A minibinder against a GNAT family acetyltransferase from Salinimicrobium marinum

The target was a GNAT family acetyltransferase from Salinimicrobium marinum, or possibly one domain of it: MMLEVIQENLRAIRVYERIGFKISRKLKSFQGKIVPGNEKFRLEKVPFEEVIEKSSLYDEFYSWDNSGATIKRSEEIYQTFLVRNHEGRAAGYFVINPDIGYVAQLELINGPAGVVFNGLAKISPEVRLNNIYEGRTDLIDVLLKNGLVNTVNQYEMEMAV

The starting design was a 63-residue minibinder: MMSEEEEKRLEELNGRFKVKLTAKNIKKWEKFMKKLAKMAEEDPDIKVVYLVIDEVLKKALKQ

A model of the two together, with the target as the first chain:
């Protein structure tokens, strides 16, 4: 069994620990308006299956709601975009619910990050990313550099039955 | 079957739960829930967590 709890909620954390949950990892959430740069880009709407090899490299880091499995079950709400640089190389991709600006996945392939974020801003100029594993330090740095701010920090807690 | 007080208490704990129920672990879950029910008798915070987990397990059993 797994749960997510706000880090500052010490009362809830103590209750869950007494039940038998243990903190397994720290998760960070981000929101903001993208600060677009001058990098040229080209967007391609693609099926999620085209990015599965890249996405699968991060399977252990994705929270449940951001996992490839959840995206496949939610094809009606998620769109996948491949972002190419001016040379036609894949800079990266993102998976978004464009109606609310929720980004489930954002990953760099060749970069630079600015190309990917310029593409993202074209779809949704304001976005949010929830429950990014704290150890994704390169991704977090890129989010902060492109206009997002840290909002809510949670613990993931686990209990084996 | 939660009271208004119990619903407010659950909101304050603000936990979001995910359960993996399998044929192999059903009896382990029953044993755990008996232990948790006993703890819930003395702690109203554990009681609301018990009610949530019990509901999640009942839904998982219905498939």
């Amino acid at each position: 069994m797994m749960l997510e709890v706000i880090q500052e909620n010490l009362r809830a954390i103590r209750v869950y620990e007494r039940i038998g949950f243990k903190i397994s990892r720290k998760l960070k959430s981000f929101q903001g308006k993208i600060v677009p740069g001058n990098e040229k880009f080209r967007l391609e709407k693609v099926p999620f299956e085209e990015v599965i090899e890249k996405s699968s490299l991060y399977d252990e880091f994705y929270s449940w709601d951001n996992s490839g499995a959840t995206i496949k079950r939610s094809e009606e709400i998620y769109q996948t975009f491949l972002v190419r640089n001016h040379e036609g190389r894949a800079a990266g991709y993102f998976v978004i619910n464009p109606d609310i600006g929720y980004v489930a996945q954002l990953e760099l392939i060749n970069g630079p990050a600015g190309v990917v974020f310029n593409g993202l801003a074209k779809i949704s100029p304001e976005v949010r990313l929830n429950n990014i594993y704290e150890g994704r330090t390169d991704l977090i740095d890129v989010l902060l550099k492109n206009g997002l701010v840290n909002t809510v920090n949670q613990y993931e807690m686990e209990m084996a039955v | 079957m939660m009271s208004e007080e119990e619903e407010k208490r659950l909101e304050e704990l603000n936990g979001r739960f995910k359960v993996k129920l399998t044929a192999k672990n059903i009896k382990k879950w029953e044993k755990f829930m008996k232990k948790l029910a006993k703890m819930a008798e003395e702690d109203p915070d554990i009681k609301v967590v018990y009610l949530v987990i019990d509901e999640v397990l009942k839904k998982a059993l219905k498939q």

Its short strand paired with the target's backbone at M2 and E4, placing binder F17 against target L3, Y16 and F21. Its second and third helices covered target M1, I19, M159 and V161, and salt bridges reached target R11, R18 and D65. All structures and binding effects described here were computed, not measured. Each mutant was built on, and compared with, the best design so far, called the working design.

1. Following G to A at position 15 and M to L at position 39, predicted affinity was about maintained. A15 touched target Y16 but lacked the glycine's backbone hydrogen bond to it, and L39 lost the methionine's contact with target R18. Neither substitution was kept.

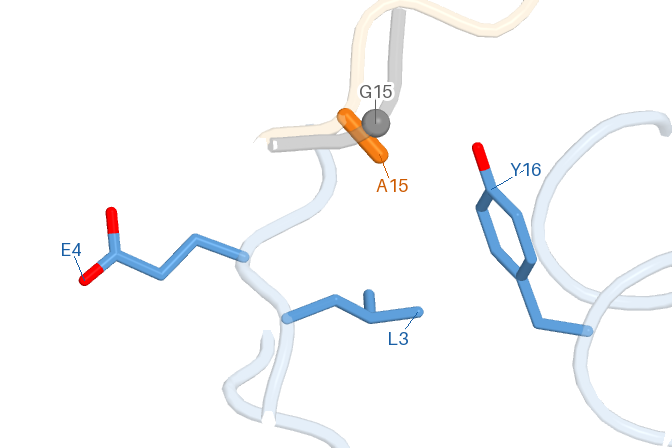
G to A at position 15 near target L3, E4 and Y16, with the old side chain gray, the new one orange and target residues blue. These views use one predicted model apiece and draw its polar contacts as dashes; the description keeps to bonds found in a majority of the models.

2. For W to I at position 29, predicted affinity rose. The tryptophan in the second helix had touched target M1 and V161; isoleucine reached only V161. Binder F32 now met target M1, and binder K18 bridged to target D65, suggesting that the smaller side chain let the interface settle better. This became the working design.

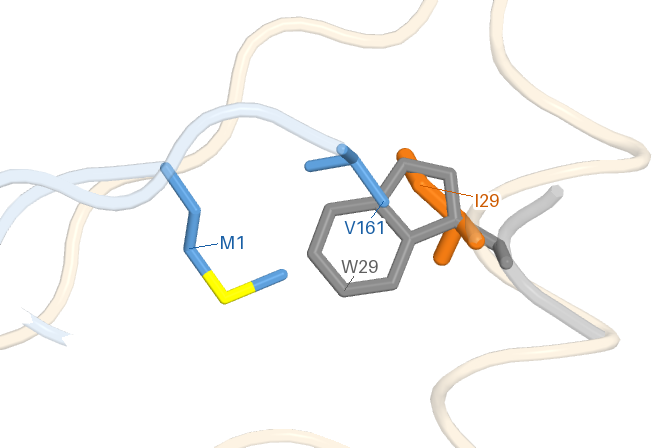
W to I at position 29, with target M1 and V161.

3. With F to H at position 17, the modelled complex held less tightly. Phenylalanine had nestled among target L3, Y16 and F21, whereas histidine only grazed target E4, and binder R16 lost its salt bridges. The polar ring probably suited this hydrophobic site poorly, and F17 stayed.

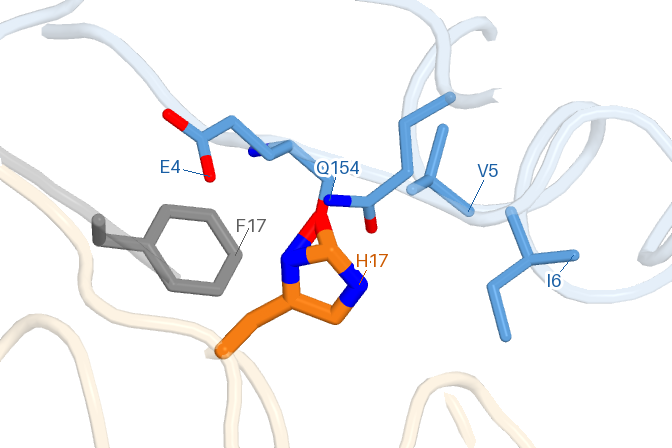
F to H at position 17, the old binder overlaid on the new pose, with target E4, V5 and I6.

4. The next mutant combined K to F at position 18 with L to I at position 36, and its predicted binding was stronger. F18 gave up the lysine's salt bridge to target D65 but kept the backbone pairing with M2 and lay against target M2, E4 and W64. I36 touched target I19, as leucine had. Broader nonpolar contact at 18 may have helped, though neither substitution was tested alone. Both were carried forward.

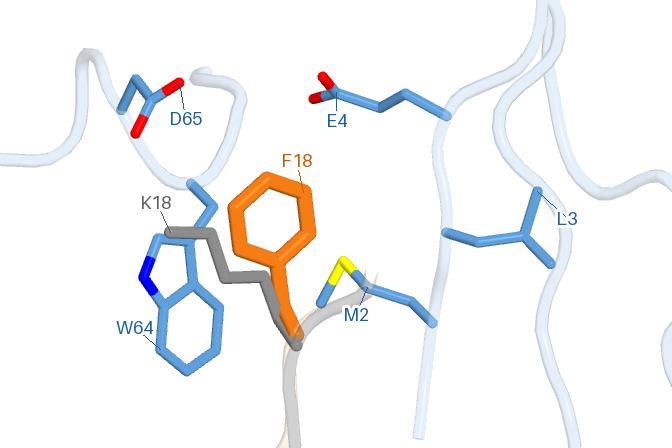
K to F at position 18, with target M2, E4, W64 and D65.

5. F to K at position 32 with M to W at position 39 seemed to diminish predicted affinity greatly. F32 had covered target M1, I19 and M159, and M39 had touched target R18 and I19. The mutant could not be placed reliably, so its contacts were unknown. A charge on a hydrophobic patch or the added bulk could have been responsible, and both were dropped.

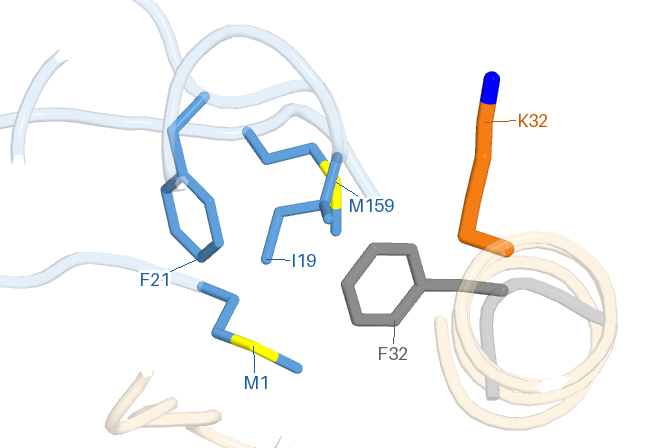
F to K at position 32, the mutant overlaid on the earlier pose, with target M1, I19 and M159.

6. For F to H at position 17, now in the updated working design, binding was expected to be far weaker. Histidine again abandoned the site formed by target L3, Y16 and F21, merely brushing M2 and L3. The neighboring F18 evidently could not compensate, and F17 was retained.

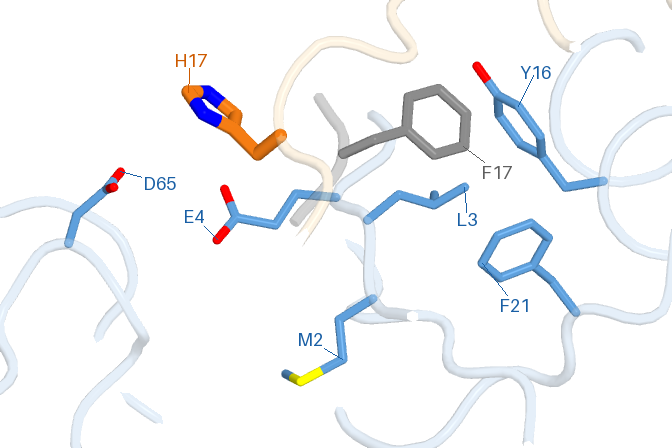
F to H at position 17, with target M2, L3, Y16 and F21.

7. Following F to P at position 18 and V to I at position 19, predicted affinity decreased sharply. Proline kept only the contact with target W64, while the new isoleucine touched target M1 as valine had. Proline has no amide hydrogen to donate, which plausibly explained the lost backbone pairing with target M2. The pair was discarded.

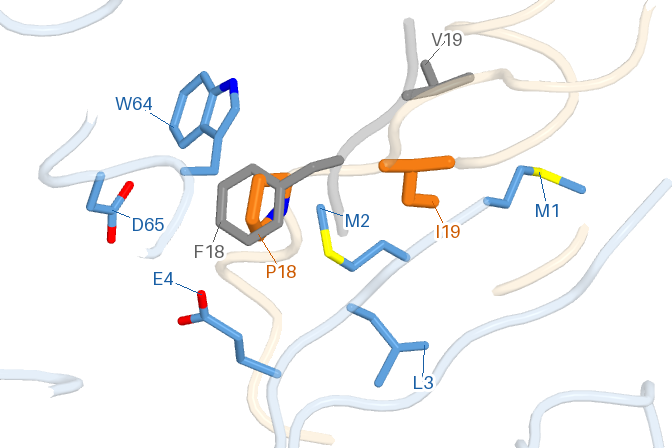
F to P at position 18 and V to I at position 19, with target M1, M2 and W64.

8. For N to F at position 14, predicted affinity fell steeply. The asparagine, in the loop before the strand, had rested against target I6; phenylalanine only skimmed that residue and its surroundings. The loop may have had no good seat for a large ring, and N14 stayed.

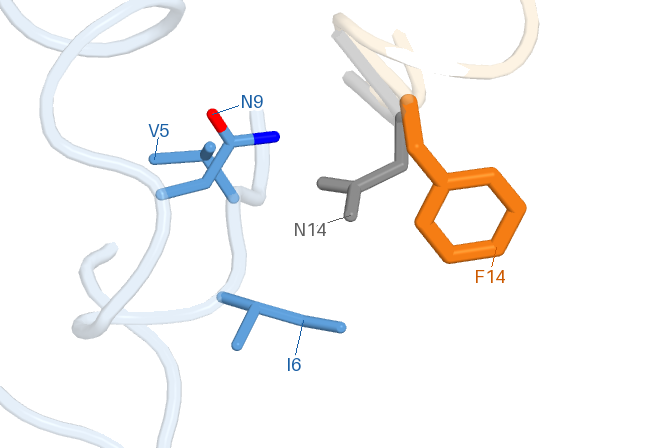
N to F at position 14, with target V5, I6 and N9.

9. With R to I at position 9 and V to L at position 56, the modelled complex held about as tightly. Isoleucine removed a positive charge near target R11 but scarcely reached that residue, and position 56 had no lasting target contact either way. Relieving the repulsion brought no evident net gain, and neither substitution was adopted.

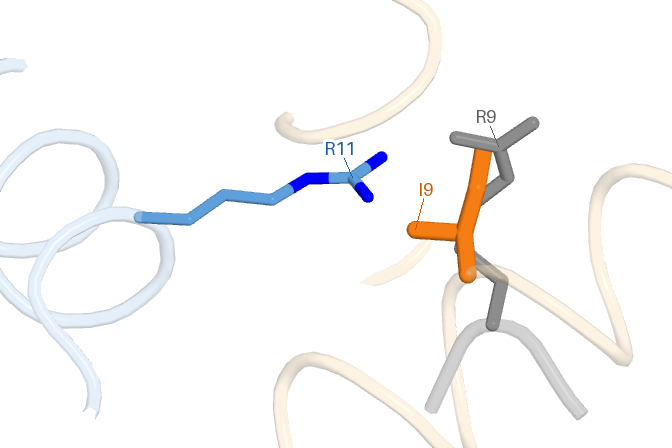
R to I at position 9, with target R11.

10. The next mutant carried E to H at position 12 and I back to L at position 36, and its predicted binding was stronger. H12 kept the backbone hydrogen bond to target N9 and lay against target R11 in place of a salt bridge. L36 still touched target I19, which binder V49 now regained, and binder F32 extended to target V161. Either substitution could have improved the fit, and both entered the working design.

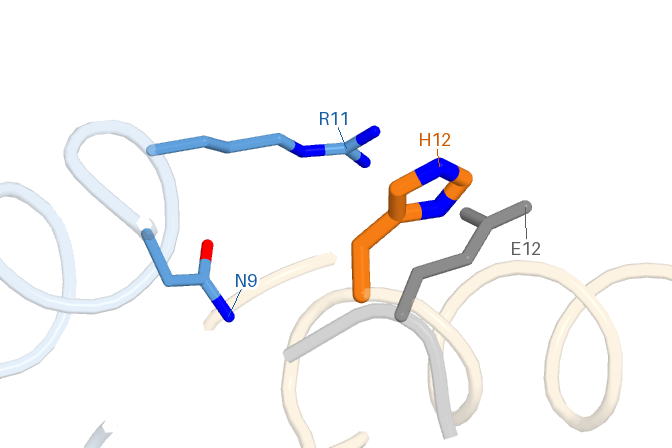
E to H at position 12, with target N9 and R11.

11. R to D at position 9 with F to D at position 18 seemed to diminish predicted affinity severely. D9 formed a salt bridge with target R11. D18 kept its backbone pairing but lost the side-chain contacts with target M2, E4 and W64. That loss, and a negative charge near target E4 and D65, may have outweighed the new bridge. Neither was kept.

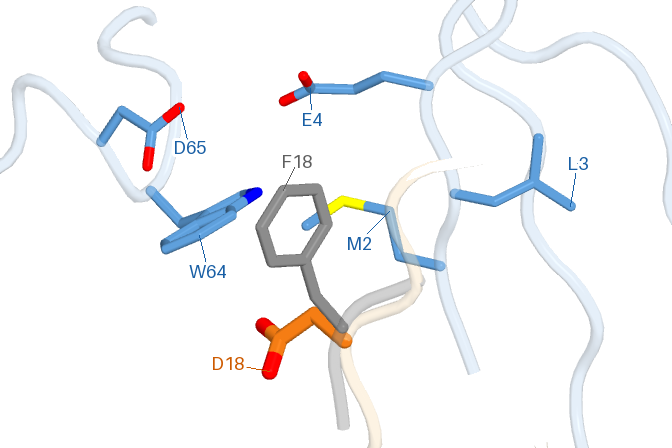
F to D at position 18, with target M2, E4, W64 and D65.

12. For L to N at position 36, binding was expected to be much weaker. Leucine and isoleucine had both reached target I19, but asparagine made no stable contact, and binder F32 lost target M1. The position appeared to need a nonpolar side chain, and L36 remained.

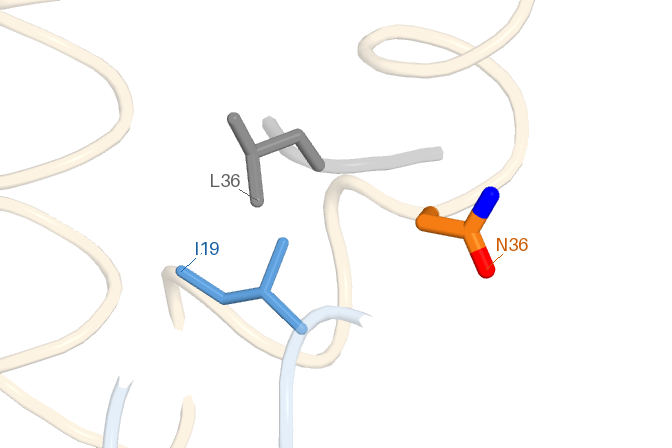
L to N at position 36, with target I19.

13. Following N to S at position 14 and K to I at position 28, predicted affinity decreased. The asparagine had by now been hydrogen-bonded to target N9, which the shorter serine hardly reached. I28 touched target V161 as lysine had. The missing bond was a possible cause, though it was not isolated, and both substitutions were dropped.

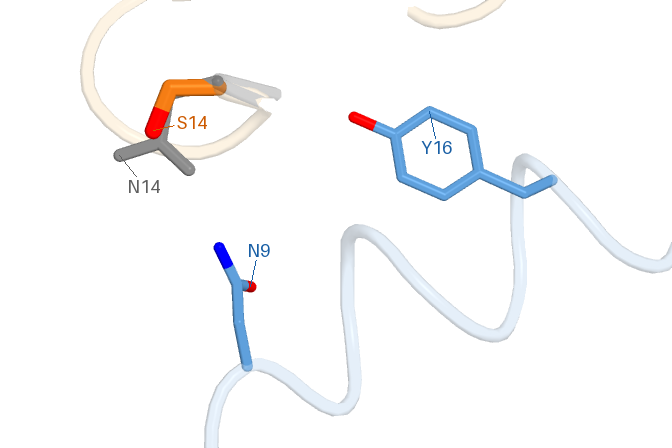
N to S at position 14, with target N9 and Y16.

14. For R to Q at position 16, predicted affinity fell. Glutamine preserved the backbone pairing with target E4 but could not replace the salt bridge to target D65. A positive charge seemed useful beside this acidic patch, and R16 stayed.

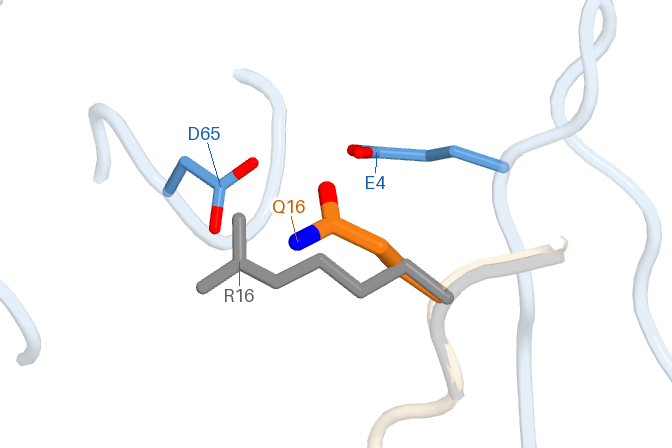
R to Q at position 16, with target E4 and D65.

15. With K to F at position 20 and I to V at position 29, the modelled complex held far less tightly. F20 still met target W64, and V29 still met target V161, so the local contacts did not explain the result. Farther away, binder H12, L13 and G15 lost contacts with the target helix. The working design was unchanged.

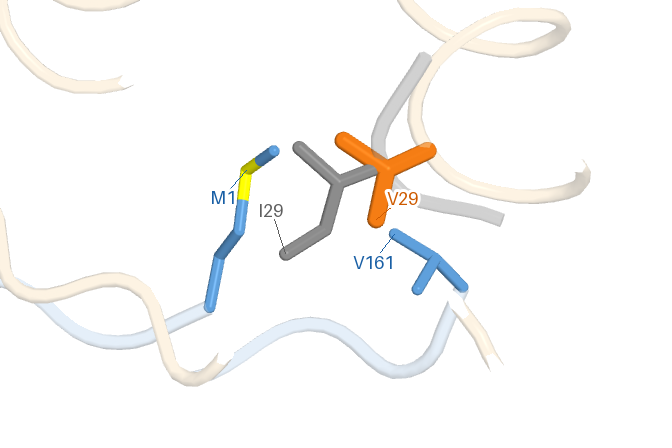
I to V at position 29, with target M1 and V161.

16. The next mutant had F to Y at position 17, and its predicted binding was far weaker. Tyrosine kept target Y16 but lost L3 and F21. Together with the histidine results, this suggested that the site tolerated polar groups poorly, even an added hydroxyl. F17 was kept.

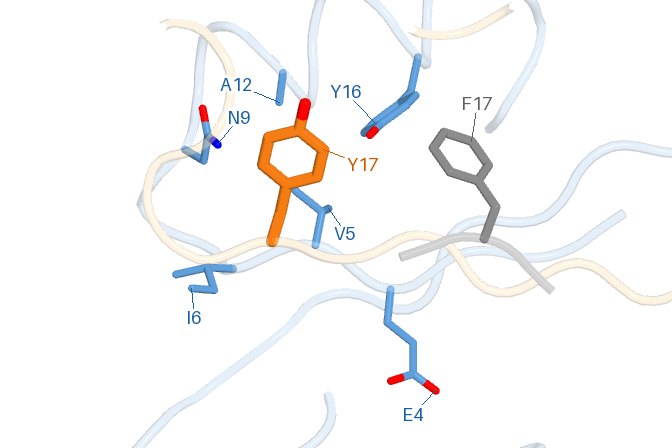
F to Y at position 17, the old binder overlaid on the new pose, with target V5, A12 and Y16.

17. R to F at position 9 seemed to diminish predicted affinity greatly. The ring replaced a repulsive charge and lay against target R11, A12 and V15, but binder H12 and L13 lost their contacts with those same residues. It may have displaced its neighbors, as the smaller isoleucine need not have done. R9 was retained.

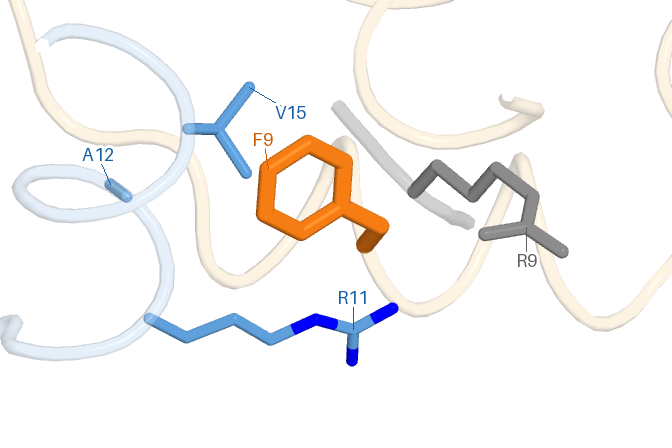
R to F at position 9, with target R11, A12 and V15.

The best design overall was mutant 10, predicted to bind far better than the start. It carried E to H at position 12, K to F at position 18 and W to I at position 29: MMSEEEEKRLEHLNGRFFVKLTAKNIKKIEKFMKKLAKMAEEDPDIKVVYLVIDEVLKKALKQ

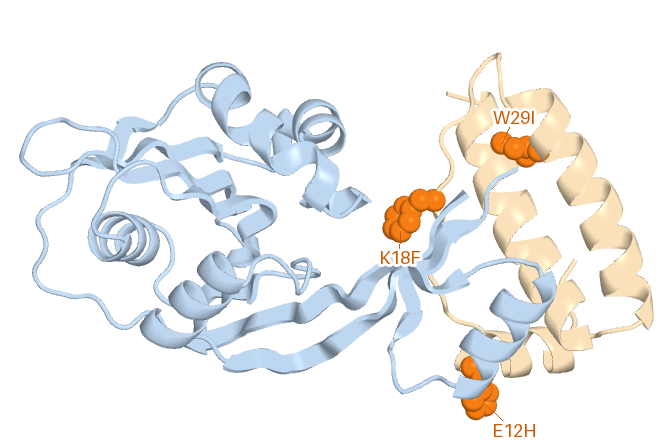
The final complex, with the target pale blue, the binder pale orange and side chains differing from the start as orange spheres.

The predictions favored a binder strand paired with target M2 and E4. Along it, they favored arginine at 16 for target D65 and phenylalanine at 17 for target L3, Y16 and F21. Phenylalanine at 18, against target W64, was also favored, though only ever tested alongside other substitutions.

From the second helix, they favored nonpolar side chains: isoleucine over tryptophan at 29 for target V161, leucine or isoleucine at 36 for target I19, and probably phenylalanine at 32 for target M1, I19 and M159. Near target N9 and R11, asparagine at 14 and, less certainly, histidine at 12 were preferred.

The predictions argued against polar groups at binder positions 17 and 36, phenylalanine at 9 or 14, and loss of the charge at 16. On the evidence of paired substitutions, proline or aspartate at 18 and lysine at 32 were also best avoided.